Variants of a minibinder against a Lysinibacillus immunity protein

The starting design is a helical minibinder of 93 residues, and its target is an Immunity MXAN-0049 protein domain-containing protein from Lysinibacillus, possibly a single domain of it. Every structure and binding outcome here is computed, not measured.

Target sequence: MDIYEIKSDYDVFKFFVFNQGSSSNYLNFEGQKLGDNWIPLEFEIFKEKGKKKDKRFEDFDASCYFDGILIVNNNLKEILEANYSEKVEILPVNTDRGPYYYINVTNKIKSIKNVDKMSSDEIMEMVRNNRYVFDLQTVKNESIFRDSKMSSSYFVTDFFINLMNNNQIKGLRYEKVGHTE

Starting design: GNDEAVKKLDPEAQEFIRRIQKDPEKHKAVKKALRKFMKKHPNVKRDEQILVLNAVAPHLTPEEFLLLKTVVKLFVENGDNIKPVILAFIASS

Predicted starting complex, target first:
């Protein structure tokens, strides 16, 4: 089966960037629970300096600031809560467009075959060329997860993508990064 | 400036720097932002690396911002530090 990463659909939709005014002391997202001491991150719509107009749509349900930082509106938050309550932690964030939520994927699994034995150069080539090989038995029933070794990113399967499409979620695109064996 | 340090970087980092170098006003603005970033974050701790995106974002197009995100991702996933990329950019022509 194919495995994907989530990106913002930058050509069609506006997207969030991290606001410099944030006092957040935690910027290393590896799938640990964050709720007890959470200070809401602050995001704002990306604005290119010197541009008169940005004609991209503002009605996105989701924005992905960095791989592993998924920011969603209340509608998508409710969908994810209903379908993935034991796989995600939902944390409020502040934005220049009102309340949004950071979706912290806490589902960490040993998903990438042989990653513990790979050299730094091998990992770099895997990431650069989208040549991930996932263990089929580990991921066959998963929708959204982090790898226990490479935990800064989210990975998704067709189950997740189908849920997004069935609910007509706007703002995301999916990049194939590998396959199962 | 001196581009020798740029030549030693990964291809993605080189592409980012060279793309910004094509616009001298943007290049100057980004260098200034990166010098300011380095004053606040002299060792670029693991938890500070993503903040480089915030420091330079106002000066970038969406495409350039995505390219920088790719560079930062490669370093984070590999457990490397982006400080040499920042310093090479500051030194660049």
């Amino acid at each position: 089966m194919d495995i994907y990463e989530i990106k913002s659909d930058y050509d069609v939709f506006k997207f969030f960037v991290f606001n410099q005014g944030s006092s957040s002391n935690y910027l290393n997202f590896e799938g640990q629970k964050l709720g007890d001491n959470w200070i809401p991150l602050e995001f704002e719509i990306f604005k290119e300096k010197g541009k008169k107009k940005d004609k991209r749509f503002e009605d996105f349900d989701a924005s992905c600031y960095f791989d592993g930082i998924l920011i969603v509106n209340n509608n998508l938050k409710e969908i994810l809560e209903a379908n993935y309550s034991e796989k995600v932690e939902i944390l409020p964030v502040n934005t220049d467009r009102g309340p949004y939520y950071y979706i912290n994927v806490t589902n960490k699994i040993k998903s990438i075959k042989n990653v513990d034995k790979m050299s730094s150069d091998e990992i770099m080539e895997m990431v650069r060329n989208n040549r991930y090989v996932f263990d089929l038995q580990t991921v066959k029933n998963e929708s959204i997860f982090r790898d226990s070794k490479m935990s800064s990113s989210y990975f998704v399967t067709d189950f997740f993508i189908n849920l997004m499409n069935n609910n007509q979620i706007k703002g995301l695109r999916y990049e194939k990064v590998g396959h199962t064996e | 400036g001196n581009d020798e340090a740029v030549k030693k970087l990964d291809p993605e980092a080189q592409e980012f720097i060279r793309r910004i170098q094509k616009d001298p006003e943007k290049h100057k603005a980004v260098k200034k932002a990166l010098r300011k970033f380095m004053k606040k974050h002299p060792n670029v701790k693991r938890d500070e690396q993503i903040l480089v995106l915030n420091a330079v974002a106002p000066h970038l197009t969406p495409e350039e911002f995505l390219l920088l995100k790719t560079v930062v991702k490669l370093f984070v996933e590999n457990g490397d530090n982006i400080k040499p990329v920042i310093l090479a950019f500051i030194a660049s022509s």

The binder sits mainly on its fourth and fifth helices. Its I50, L53, K69 and V72 gather around target F66, and its F65 lies among target F15, V17, F46 and Y65. Binder L74 and N78 reach the target helix that carries M124. Salt bridges join binder E12 to target R128, binder R46 to target E30, and binder K73 to target E5 and D67.

For the N78S+D80R mutant, predicted affinity rises sharply relative to the start. At position 78, on the fifth helix, serine keeps asparagine's contact with target M124 and forms a backbone hydrogen bond to target S120. In the following loop, D80 only grazes target M124, whereas R80 rests against both S120 and M124. Binder K73 also reaches target V127. A smaller residue at 78 and a longer, nonacidic one at 80 may fit this helix better, though their contributions cannot be separated. Both edits are carried forward as the running best.

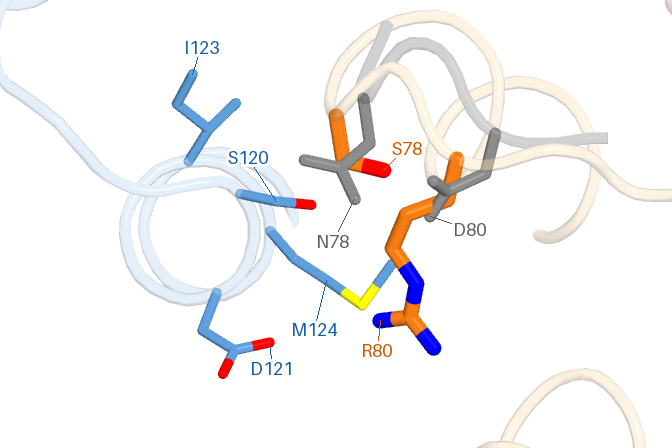
N78S+D80R beside target S120, D121, I123 and M124, with old side chains in gray, new ones in orange and target residues in blue. Each close-up shows one of several predicted models, with close polar atoms joined by dashes; some don't hold up in repeat predictions, and the text doesn't count them.

Our model suggests that H41R+T61K has little effect on recognition of the target. Both edits are in loops. H41 brushes target N25, R41 finds no lasting partner, and K61 touches target E48 as threonine does, without forming a salt bridge. Neither edit is kept.

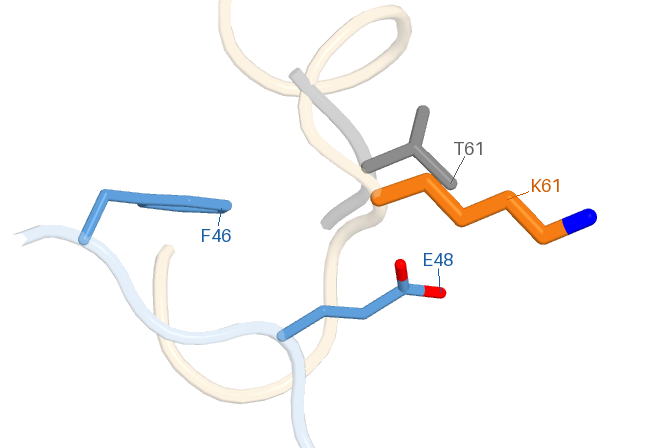
T61K with target F46 and E48.

Here S78H+R80V greatly lowers predicted binding. S78 and R80 both engage target S120 and M124, but the mutant cannot be placed reliably on the target, so there are no new contacts to interpret. Histidine may be too bulky at 78, although the pair does not isolate it. Both edits are dropped.

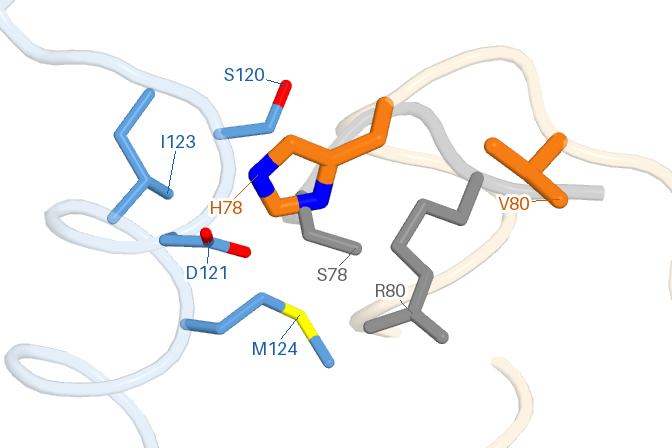
S78H+R80V with target S120, D121, I123 and M124.

Given D47N+F65Y, the model would expect essentially unaltered binding. Position 47, on the fourth helix, stays at the fringe near target L27. On the fifth helix, the new tyrosine keeps phenylalanine's contacts with target F15, V17 and F46 but loses the target's own Y65. Binder K69 trades hydrogen bonds to the target backbone for a salt bridge with target D67. Either ring seems to suit this hydrophobic patch, and the running best stands.

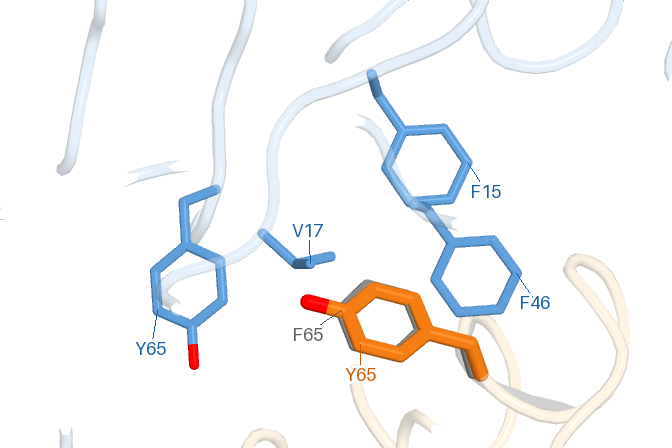
Binder edit F65Y with target F15, V17, F46 and Y65.

Relative to the running best, H41I+L74Q makes the modelled interaction weaker. L74, on the fifth helix, spans target M124, V127 and R128, while Q74 meets only M124. I41 loses histidine's faint touch on target N25, and binder R80 shifts to a hydrogen bond with target S120. The likelier cost is a polar amide against a largely nonpolar helix face. The edits are set aside.

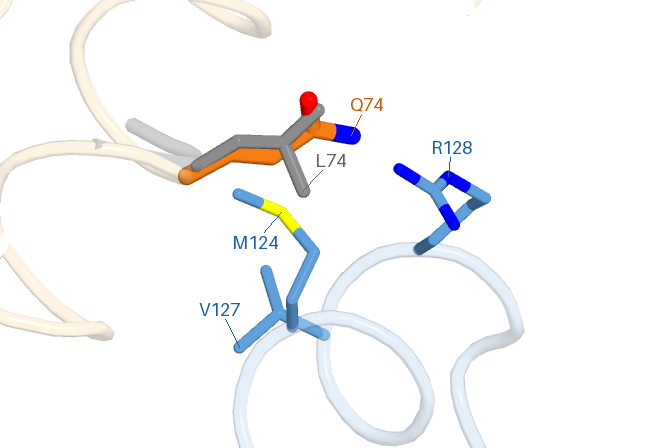
L74Q with target M124, V127 and R128.

For the A57V+S78W mutant, computed affinity falls far below that of the running best. On the fourth helix, A57 hardly reaches target F46, whereas V57 meets F46 and V17. W78 lies against target S120 and I123, giving up serine's backbone hydrogen bond and its contact with M124. Contacts shift elsewhere too: binder I50 gains target I69, for example, while binder L53 loses target Y65 and binder F65 loses target V17. Both mutants with a ring at 78 fare badly, which suggests crowding there, though each carries a second edit. Neither edit is retained.

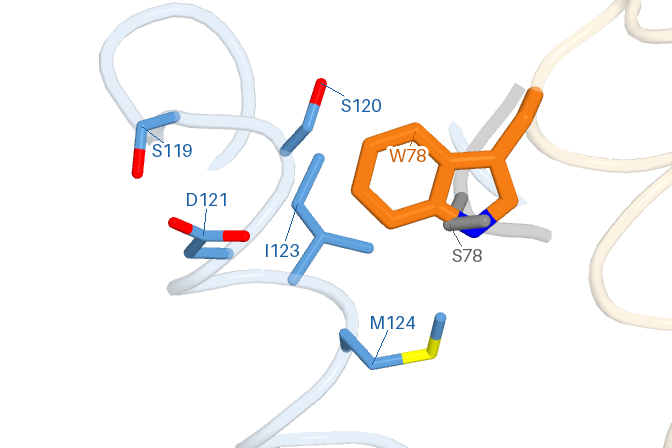
S78W with target S119, S120, D121, I123 and M124.

Our model suggests that N54S+P62K enhances recognition of the target. At the start of the fifth helix, P62 touches only target F46. K62 instead stretches along target Y10 and F15, forms a salt bridge with D11 and makes a backbone hydrogen bond to E48, although it nears the like charge of target R56. On the fourth helix, S54 keeps target F18 but gives up asparagine's contacts with target Q20 and Y65. Binder K69 gains a salt bridge with target D67. The wider reach at 62 is a plausible source of the gain, but it is not tested alone. Both edits join the running best.

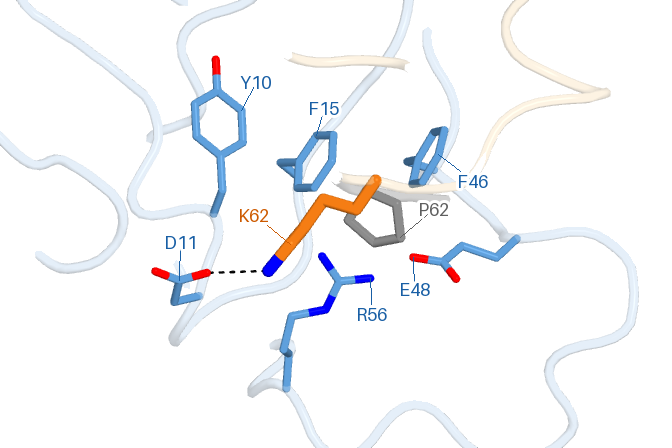
P62K with target Y10, D11, F15, F46, E48 and R56.

Here D47Y+L51R keeps predicted binding about steady. Y47 removes an acid from beside target E30, contacts target Y26, N28 and E30, and hydrogen bonds to N28. One turn along the fourth helix, R51 exchanges leucine's nonpolar contacts with target F18 and L27 for hydrogen bonds to the backbone of target S24, N25 and L27. These polar bonds may only repay the lost packing and displaced water. The running best is unchanged.

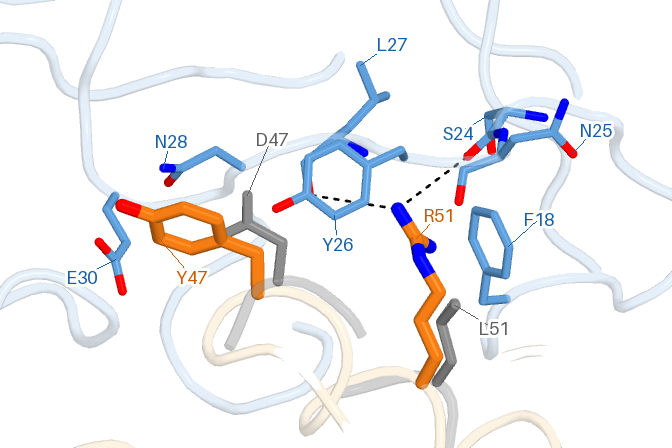
D47Y+L51R with target F18, S24, N25, Y26, L27, N28 and E30.

Given D47N+I50L, the model would expect much the same binding. N47 sheds the charge near target E30 and hydrogen bonds to the backbone of target L27. L50, also on the fourth helix, sits against target F29 and F66 just as isoleucine does. The repulsion at 47 appears to cost little, and either aliphatic side chain seems to serve at 50. The pair is not kept.

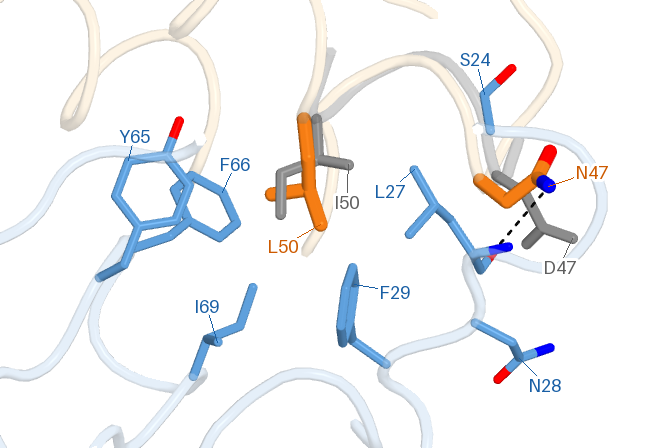
D47N+I50L with target S24, L27, N28, F29, Y65, F66 and I69.

Relative to the running best, E12W+K62W makes the predicted interaction weaker. On the second helix, W12 touches target M124 and R128 but cannot form glutamate's salt bridge with R128. W62 covers target Y10, F15, F46 and R56 and keeps the backbone hydrogen bond to E48, while losing lysine's salt bridge with D11. Lost charge pairing or added bulk could be responsible, at either site. Both edits are discarded.

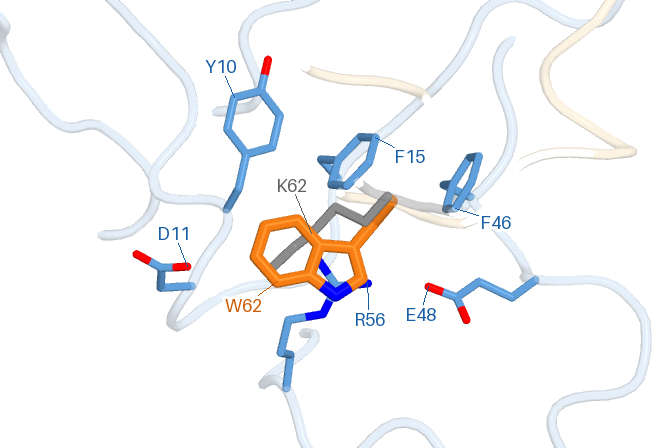
K62W with target Y10, D11, F15, F46, E48 and R56.

For the L51S+R80V mutant, predicted affinity stays roughly level with the running best. S51 replaces leucine's contacts on target F18 and L27 with a hydrogen bond to target Q20. V80 keeps target M124 but loses the hydrogen bond to S120 and the salt bridge with D121 that arginine now makes. Those polar bonds therefore look dispensable, and S78H becomes the likelier cause of the earlier S78H+R80V result. The running best stays.

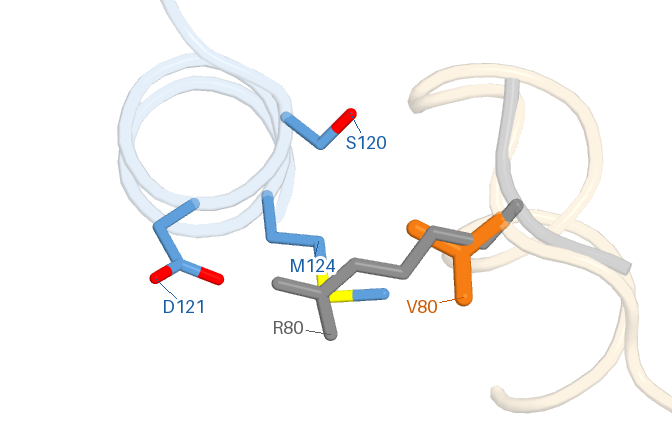
R80V with target S120, D121 and M124.

Our model suggests that A57W+L74V leaves recognition of the target about where it is. Where alanine skims target F46, W57 lies across target V17, E44 and F46 and hydrogen bonds to the backbone of F18. V74 holds target M124 but loses leucine's reach to V127. A gain may offset a loss, or both may be small. Since Q74 also loses V127, polarity may matter more than length at 74. Neither edit goes forward.

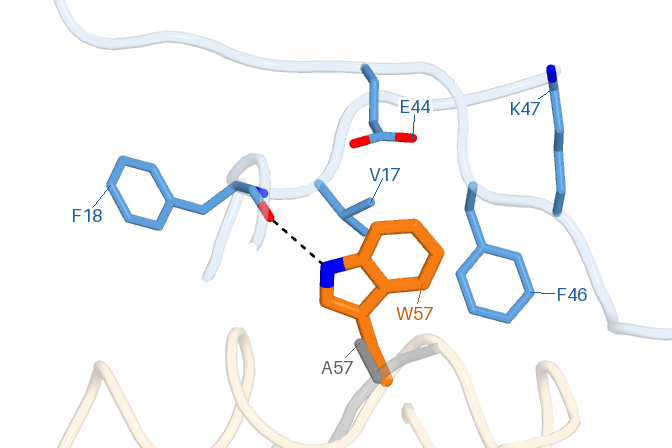
A57W with target V17, F18, E44, F46 and K47.

Here D10P+V76L holds computed binding nearly steady. In a binder loop, P10 turns aspartate's glancing approach to target M124 into a fuller contact. On the fifth helix, L76 meets target F66 as valine does, and binder L53 regains that same ring. These modest nonpolar additions bring no clear benefit and are not adopted.

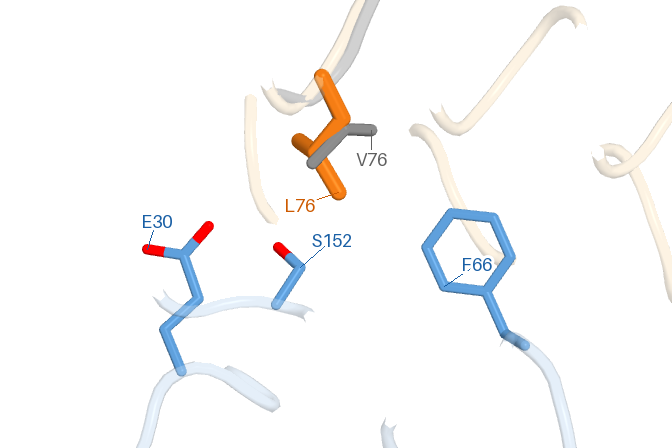
V76L with target E30, F66 and S152.

Given D47N+L66V, the model would expect binding that is largely unaltered. N47 again removes the charge near target E30, this time only skirting target S24 and L27. On the fifth helix, V66 preserves leucine's contact with target Y10, although binder K69 loses its hydrogen bond to that tyrosine. A smaller nonpolar residue seems sufficient at 66. The running best remains.

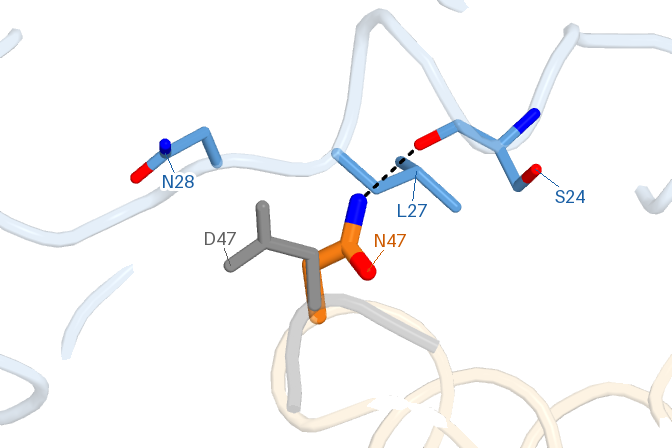
D47N with target S24, L27 and N28.

Relative to the running best, K62H+V76Q makes the modelled interaction neither clearly stronger nor weaker. H62 loses the salt bridge with target D11, but keeps target Y10, F15 and E48 and hydrogen bonds to R56 and the Y10 backbone. Q76 stays against target F66 and adds a hydrogen bond to target E30. A positive charge at 62 thus seems optional, perhaps because other polar contacts can stand in. The edits are not carried forward.

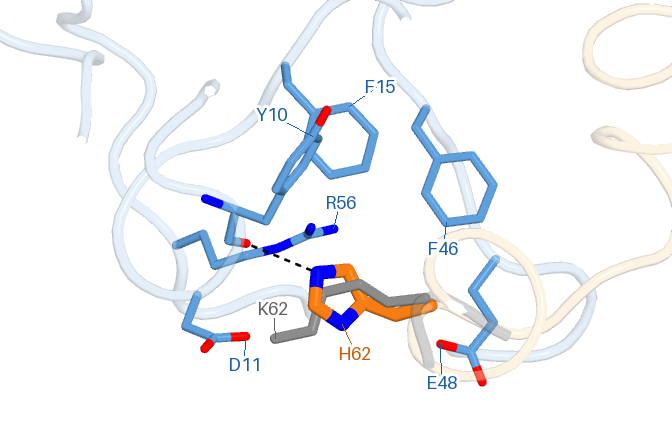
K62H with target Y10, D11, F15, F46, E48 and R56.

For the T61H+R80M mutant, expected affinity stays about level. H61 rests on target E48, which threonine now scarcely reaches. M80 lies along target S120 and M124 without arginine's polar bonds. As with valine, contact with M124 appears to be enough at this position. The running best is retained.

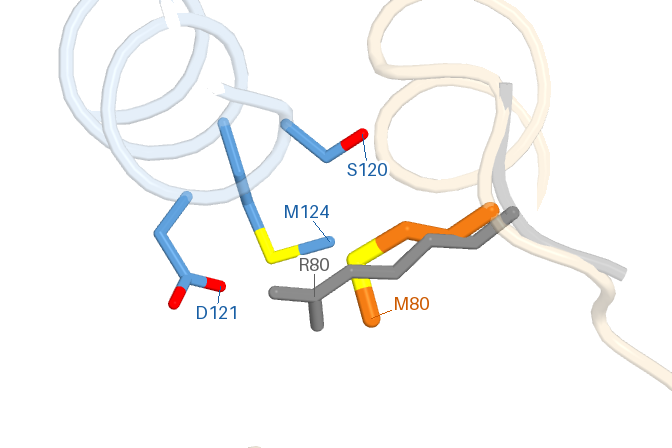
R80M with target S120, D121 and M124.

The best design of the series is N54S+P62K+N78S+D80R. It is predicted to bind far better than the start, and its interface is modelled with confidence.

Final design: GNDEAVKKLDPEAQEFIRRIQKDPEKHKAVKKALRKFMKKHPNVKRDEQILVLSAVAPHLTKEEFLLLKTVVKLFVESGRNIKPVILAFIASS

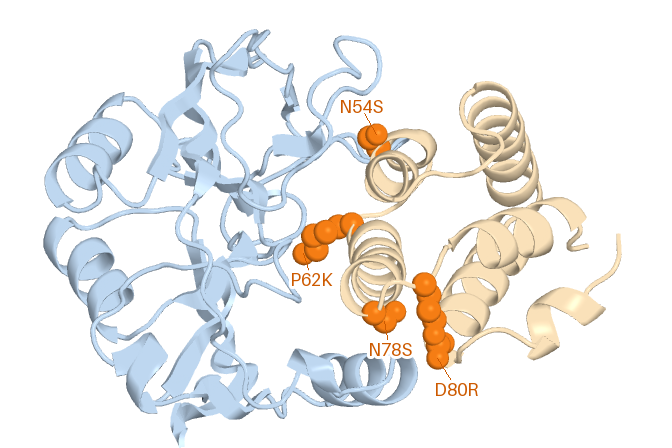
The whole final complex, with the target in pale blue, the binder in pale orange and the side chains that differ from the start as orange spheres.

The predictions favor a hydrophobic center on the binder's fourth and fifth helices: an aromatic ring at 65 against target F15, V17 and F46, and aliphatic residues at 50, 53 and 72 around target Y65 and F66. Binder R46, K69 and K73 pair with the target acids E30, D67 and E5, although these positions, like 53 and 72, are never varied. Facing the target's M124 helix, the favored pattern is a small residue such as serine at 78, a nonpolar one at 74, and arginine, methionine or valine at 80. Near target Y10 and F15, it is lysine or histidine at 62, in designs that also carry serine at 54. Binder positions 47, 51, 61 and 76 tolerate varied chemistry with little predicted gain. With the caution that every edit comes in a pair, the predictions argue against bulky rings at 78, glutamine at 74, and replacing the charged residues at 12 and 62 together with tryptophan.